Researcher: The target is a DUF2513 domain-containing protein from Bacillota: MKLNINCVRDTLIALENMSSLEDGLTPKYLSIEDFENNQNTSKYSKKEIVYTLKKLKEGGLIIANFQYADNELYMATITELTYEGHQYLETISNSKIFDMAMNKLDELGSGVTLDILKALCTKLLKEKLGL

The starting nanobody, numbered sequentially along its chain, is: EVQLVESGGGLVQAGGSLRLSCAASGFTLSNYVVTWYRQAPGKEREWVAAILRYGPTFYADSVKGRFTISRDNSKNTVYLQMNSLKPEDTAVYYCNVYNLRSDDDDDQYWGQGTQVTVSS

Predicted complex (target, then binder):
């Protein structure tokens, strides 16, 4: 599967909005179903949501745990963005900047990584601020 | 009521230091990208430094290594520490705040500016 950068951004936004602390300061535990039902991420398949969440965890952007039984995903728990996850989302969060980045990446036809997307959005952000 | 107030400007000799402050009232600075600009007489306004909500910082090449931008959300204030000042740093310094999450490019605020004068 290839990384879907629209799903990356929508998943990070969904997690930011859904994450919270419950009474006693215990994190709210989110499931794959919570993302399937979230208005930002419900348009993606379960497979695409799971793949995106796994890559975001591998990238250090979210706190999540994936449990397997018999080589199948048994349970996933997602709690929050990491500090780096907040920084990353901020870089790609502006919808106009993100759309410009998407158009440039589509023109190039290149594979997209989290680092390439961040670098391009950072460049476009600097231009918007008047650099 | 929304206000940004710059302070800490003044006259300093070359090689000296100043700390500028940008304090907000009527809104929470932690929701905004904060940018320092400067404008010398007869010149266009230029970008100096920016700090994002979660800490990434950016600097113009002309100030890199000499200036440090920082944020203190408990005081609702952003600082610009200016070291090794040069006469070329003489300008009015402006603070700007901008909301990256807003689709409205007018969701930003400017301060009135503070004068920095560096004598040789």
């Amino acid at each position: 599967m290839k990384l879907n950068i629209n799903c990356v951004r929508d998943t990070l936004i969904a997690l930011e909005n859904m994450s919270s602390l419950e009474d006693g300061l215990t994190p709210k535990y989110l499931s794959i179903e919570d993302f399937e039902n979230n208005q930002n991420t419900s348009k993606y398949s379960k497979k695409e949501i799971v793949y995106t969440l796994k890559k975001l965890k591998e990238g250090g952007l979210i706190i999540a745990n994936f449990q397997y039984a018999d080589n199948e995903l048994y349970m996933a728990t997602i709690t929050e963005l990491t500090y780096e996850g907040h920084q990353y989302l901020e870089t790609i969060s502006n919808s106009k900047i993100f759309d410009m980045a998407m158009n440039k990446l589509d023109e190039l036809g290149s594979g997209v990584t989290l680092d390439i997307l961040k670098a391009l959005c950072t460049k476009l952000l600097k231009e918007k601020l008047g650099l | 009521e929304v206000q940004l107030v710059e302070s800490g400007g003044g006259l300093v000799q070359a090689g000296g230091s100043l700390r500028l402050s940008c304090a907000a009232s009527g809104f929470t600075l932690s929701n905004y990208v904060v940018t320092w600009y400067r404008q010398a007489p007869g010149k266009e306004r230029e970008w100096v430094a920016a700090i994002l909500r979660y800490g990434p910082t950016f600097y113009a090449d002309s100030v890199k290594g000499r200036f440090t931008i920082s944020r203190d959300n408990s005081k609702n204030t952003v600082y610009l520490q200016m070291n090794s000042l040069k006469p070329e740093d003489t300008a009015v310094y402006y603070c700007n705040v901008y909301n990256l999450r807003s689709d409205d490019d007018d969701d930003q605020y400017w301060g009135q500016g503070t004068q920095v004068t560096v004598s040789s």

Modeller: The structures and binding effects here are model predictions, so experiments might show something different.

Researcher: What does V33F do in CDR1?

Modeller: It ranks worse than the starting design, which remains the template. Valine only grazes target E90 and L129. Phenylalanine rests against target L125 and L129, but binder L52 loses its contact with L125, so the ring may compete with its neighbour for space.

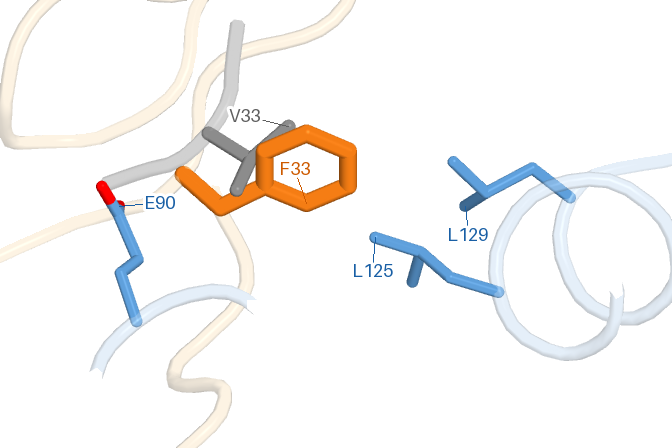
V33F is shown near target E90, L125 and L129, with the old side chain gray, the new one orange and target residues blue. Only one of the repeated predictions is pictured each time, with dashes for its possible hydrogen bonds; some don't hold up in repeat predictions, and the text doesn't count them.

Researcher: What about L52A with Y54R in CDR2?

Modeller: Predicted binding is far weaker. Binder L52 lies against target E90 and L125, while Y54 contacts target H86, Q87 and E90 and makes backbone hydrogen bonds to Y83, Q87 and E90. The candidate cannot be placed reliably, and neither replacement can be blamed alone.

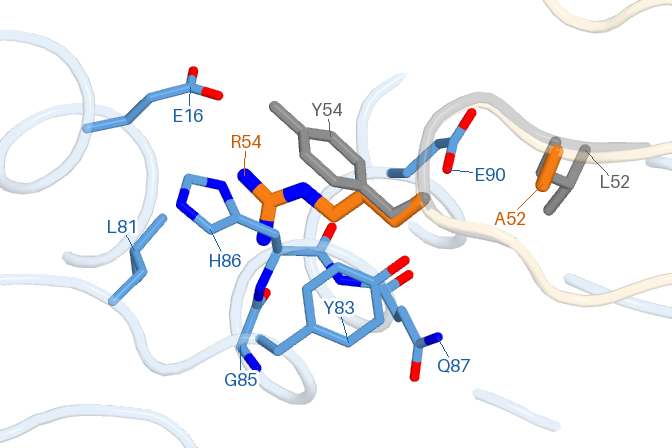
L52A and Y54R are laid onto the template's pose near target Y83, H86, Q87 and E90.

Researcher: And A50I, also in CDR2?

Modeller: That ranks far worse. Alanine just brushes target L129, and with isoleucine the binding arrangement becomes uncertain. The site may have little room for a bulkier side chain.

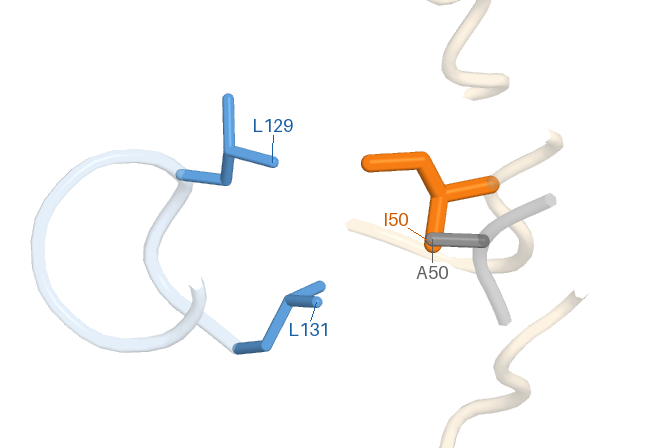
A50I appears beside target L129 and L131.

Researcher: Suppose Y54R is paired with L100Y in CDR3?

Modeller: By the model, this candidate is much less likely to bind. Binder L100 touches target L125 and makes a backbone hydrogen bond to N94. No dependable structure shows what either new residue does, so their effects cannot be separated.

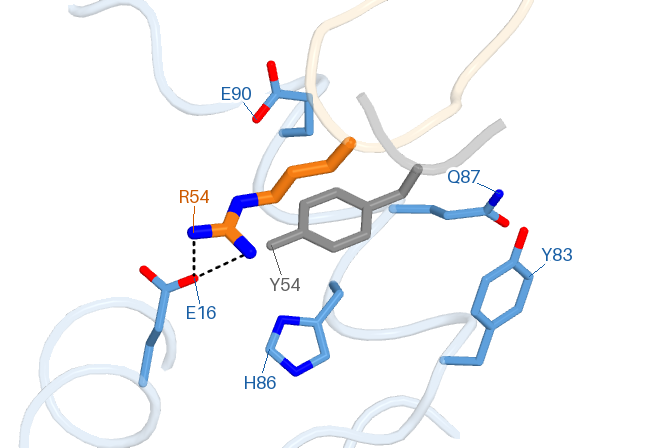
Y54R is drawn with target E16, Y83, H86, Q87 and E90.

Researcher: How does Y54N fare with S102Q in CDR3?

Modeller: It ranks much worse. Binder S102 has only a glancing contact with target N94, and the new contacts are uncertain. Losing the aromatic surface at binder position 54 is a plausible cause, though glutamine may contribute.

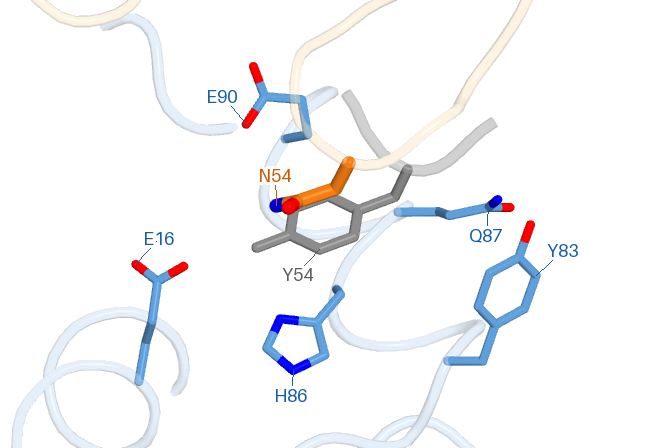
Y54N is shown near target Y83, H86, Q87 and E90.

Researcher: What happens with F58D in CDR2?

Modeller: Predicted binding is weaker. Phenylalanine leans on target T122 and K126. Aspartate could in principle pair with the lysine, but no reliable arrangement emerges, suggesting that nonpolar contact matters more here than complementary charge.

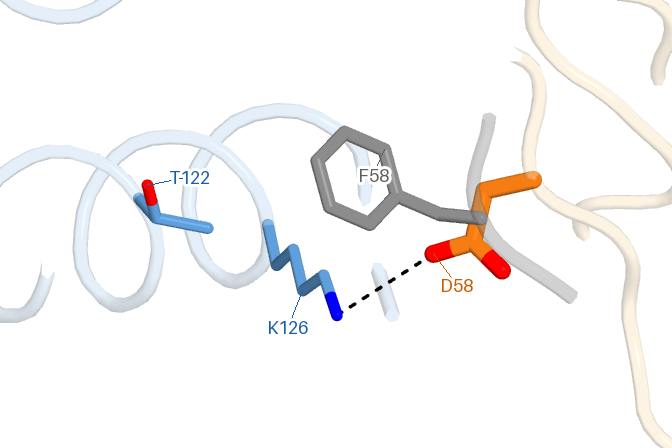
F58D appears with target T122 and K126.

Researcher: And Y54E alone?

Modeller: The model makes binding far less likely. The tyrosine ring along target H86, Q87 and E90 is gone, and glutamate's placement is unclear. An acid probably covers this helix poorly and may be repelled by target E16 and E90.

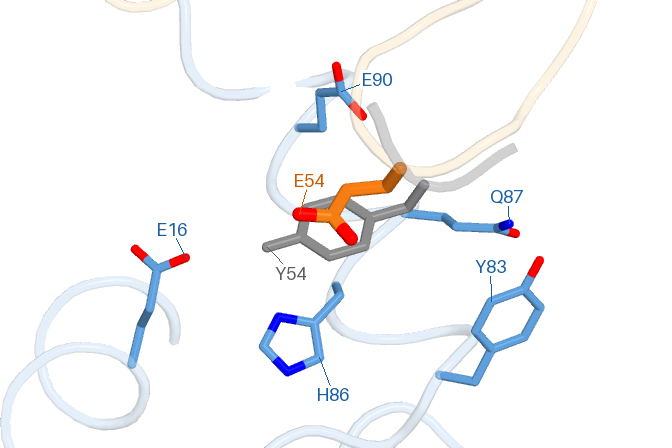
Y54E is drawn beside target E16, H86, Q87 and E90.

Researcher: What about Y54W with Y98L in CDR3?

Modeller: This candidate ranks better and becomes the template. Tryptophan keeps tyrosine's contacts and backbone hydrogen bonds and also lies against target Y83. Leucine preserves the contact with target K128, and binder V33 now settles against target L129. The broader ring may help, but neither replacement is tested alone.

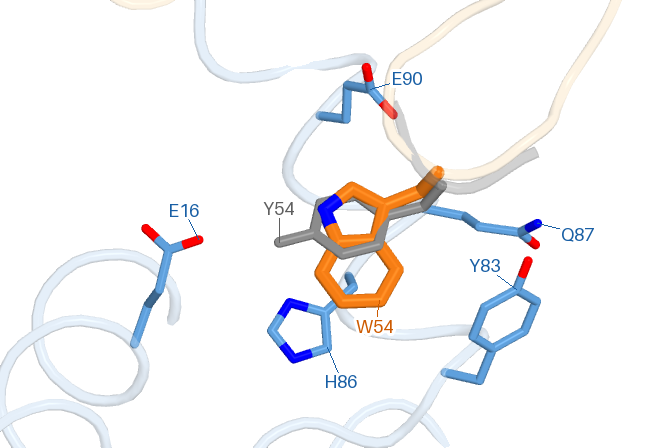
Y54W is shown among target Y83, H86, Q87 and E90.

Researcher: How do L52G and L100W do together?

Modeller: Predicted binding is much weaker, so both leucines stay. Glycine removes the side chain that meets target E90 and L125, while tryptophan adds bulk near L125. A cavity, a looser loop or crowding could each be responsible, but the modelled complex is too uncertain to say.

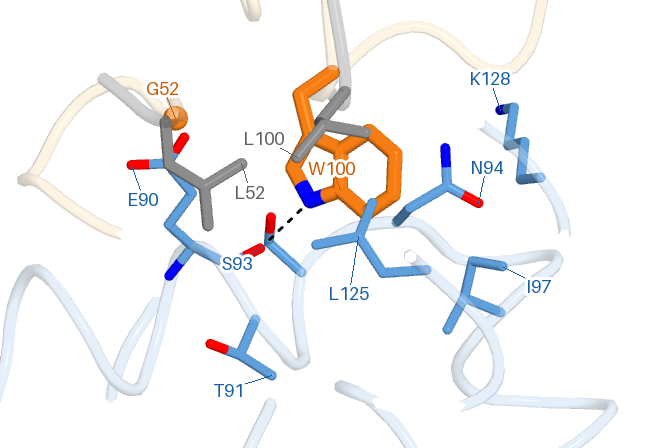
L52G and L100W appear near target E90, N94, L125 and K128.

Researcher: What does P56I do in CDR2?

Modeller: Predicted binding is stronger, and I56 joins the template. Both residues contact target Q87. Meanwhile binder W54 loses its packing against target E90, and binder R101 its contact with target L89. The contacts do not explain the gain.

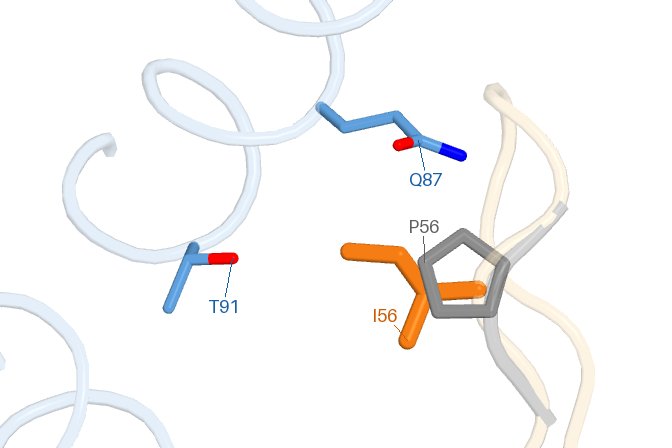
P56I is drawn with target Q87 and T91.

Researcher: And I56S with F58Q?

Modeller: The pair ranks far worse. Serine scarcely reaches target Q87, where isoleucine sits snugly, and glutamine keeps target K126 but loses T122. Both exchange nonpolar surface for polar groups, which probably thins the packing.

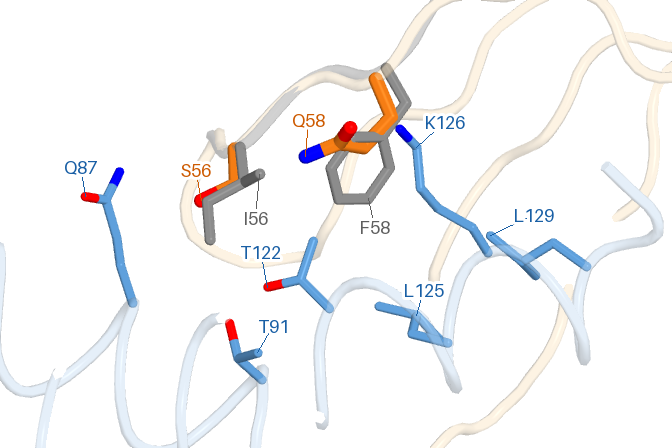
I56S and F58Q are shown near target Q87, T122 and K126.

Researcher: What comes of A50P with L100R?

Modeller: Binding is much less likely, by the model. Proline gains contact with target L129 and L131. Arginine reaches target E90 and hydrogen-bonds to S93, but gives up leucine's contacts with L125 and K128 and the backbone bond to N94. Binder D105 also loses its salt bridge to target K128. The losses appear to outweigh the gains, with blame unresolved.

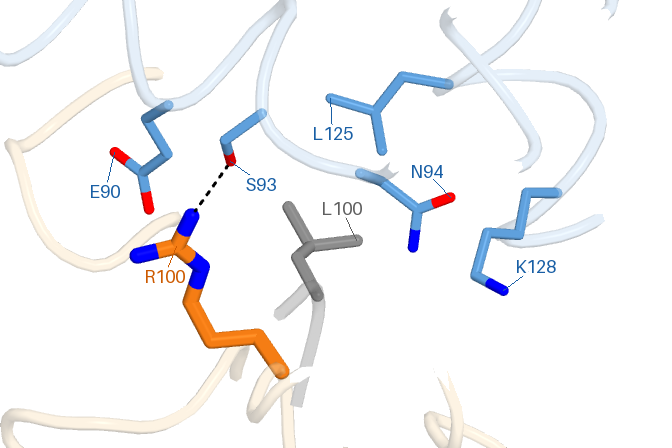
L100R appears among target E90, S93, N94, L125 and K128.

Researcher: And L100P by itself?

Modeller: It ranks far worse. The backbone hydrogen bond to target N94 survives, but the contacts with L125 and K128 vanish. That suggests leucine's nonpolar reach matters, although proline may also strain the loop.

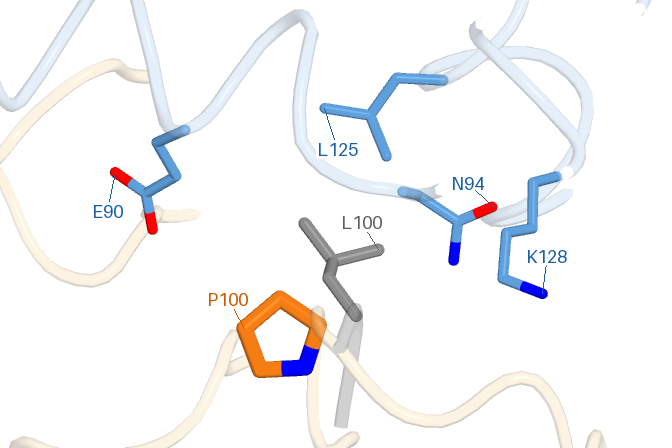
L100P is drawn beside target N94, L125 and K128.

Researcher: What about L52N with D105E in CDR3?

Modeller: Predicted binding is far weaker. Binder L52 meets target E90 and L125, and binder D105 forms salt bridges with target K96 and K128. The candidate has no trustworthy placement. Since glutamate keeps the charge, the polar asparagine is the likelier cause, but this is not isolated.

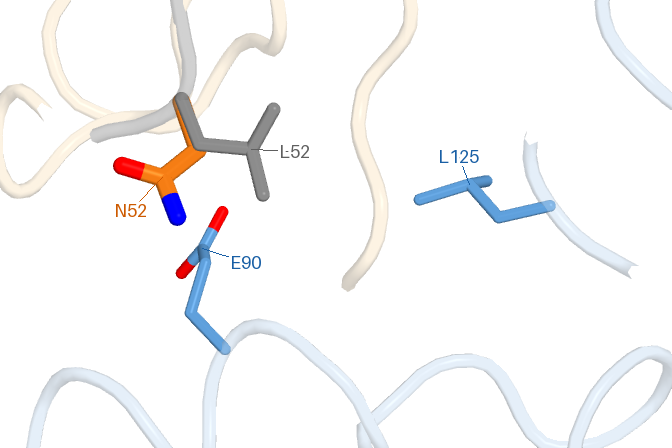
L52N is shown with target E90 and L125.

Researcher: How do R53Y and F58W fare in CDR2?

Modeller: By the model, this candidate is more likely to bind, and it becomes the template. Tyrosine keeps the backbone hydrogen bond to target E90 without arginine's packing there. Tryptophan retains target T122 and K126 and extends to L125 and L129. Binder L100 also gains a bond between its backbone and that of target N94. Wider hydrophobic coverage plausibly helps, though the credit belongs to the pair.

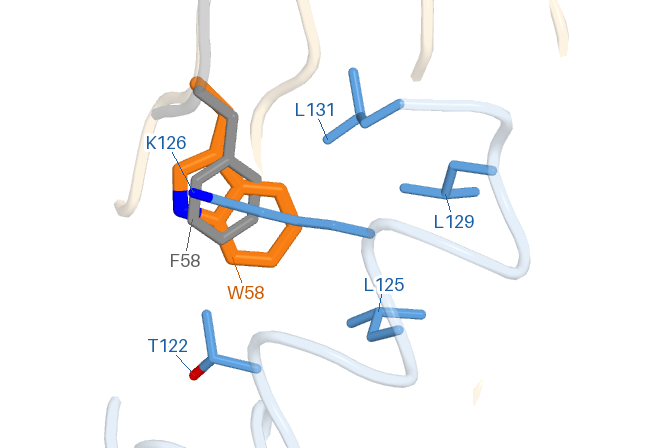
F58W appears near target T122, L125, K126 and L129.

Researcher: What does A50L do?

Modeller: It ranks worse. Like alanine, leucine only skims target L129, and binder W58 loses its contact with that residue. As with isoleucine, extra bulk seems to get in the way.

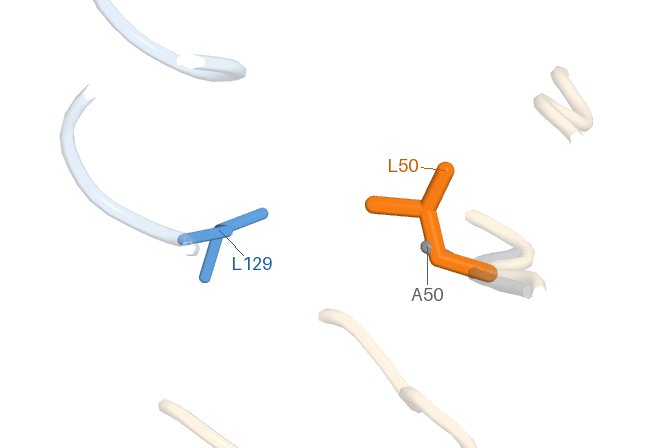
A50L is drawn beside target L129.

Researcher: And W54E?

Modeller: Predicted binding is much weaker. Glutamate still touches target H86, Q87 and E90, but loses both the packing and the backbone bond with Y83 and sits near the negatively charged target E16. Repulsion and lost aromatic surface would fit the Y54E result too.

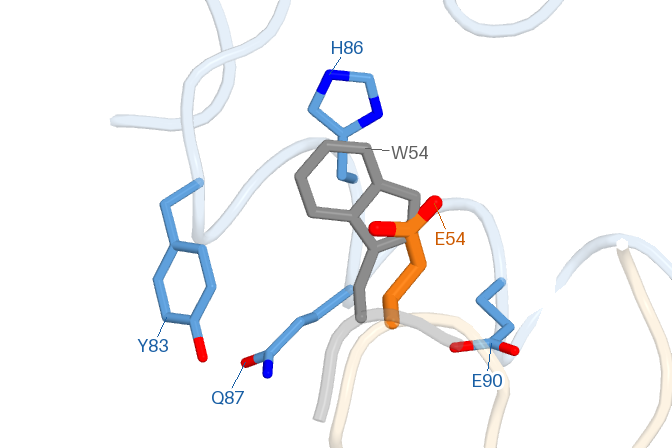
W54E is shown with target Y83, H86, Q87 and E90.

Researcher: What about L52I?

Modeller: It ranks worse, and leucine stays. Both isomers contact target E90. Binder L100 now touches E90 too, but binder W58 loses target L129. Branching nearer the backbone may disturb the neighbouring side chains.

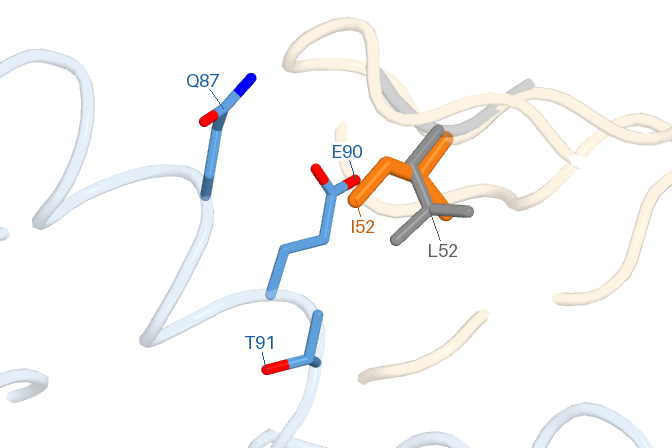
L52I appears near target Q87, E90 and T91.

Researcher: Which design is best overall?

Modeller: The template carrying R53Y, Y54W, P56I, F58W and Y98L ranks far better than the start and has a confidently predicted interface. Its sequence is: EVQLVESGGGLVQAGGSLRLSCAASGFTLSNYVVTWYRQAPGKEREWVAAILYWGITWYADSVKGRFTISRDNSKNTVYLQMNSLKPEDTAVYYCNVLNLRSDDDDDQYWGQGTQVTVSS

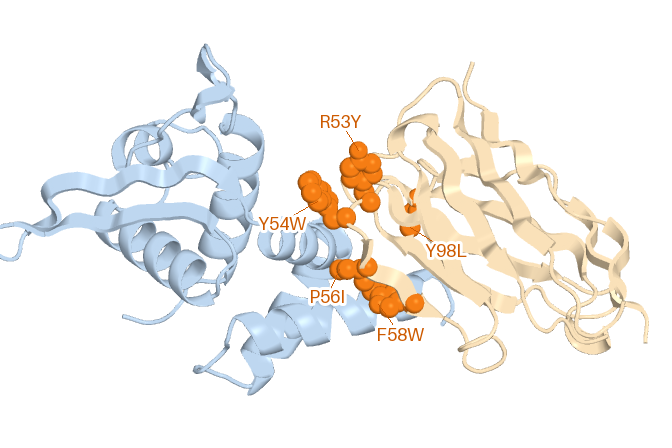
The whole final complex is shown with the target pale blue, the binder pale orange and side chains that differ from the start as orange spheres.

Researcher: What does this target want from a binder?

Modeller: The predictions favor large aromatics in CDR2: W54 against the target helix bearing Y83, H86, Q87 and E90, and W58 across target T122, L125, K126 and L129, though each arrives alongside another replacement. Around them, they favor isoleucine at binder position 56, leucine at 52 and 100, and a small alanine at 50.

The favored design also keeps a polar network in CDR3. Binder R101 forms a salt bridge with target E16, binder D105 pairs with target K96 and K128, and the loop hydrogen-bonds along target S93 to K96. In the framework, binder Y37 bonds to the backbone of target L129, and binder W47 covers target L129 and L131. These contacts are largely untested by the replacements.

The predictions argue against charged or small polar residues at binder positions 54 and 58, particularly an acid at 54 near target E16. They also disfavor extra bulk at 50 and reshaping the leucines at 52 and 100.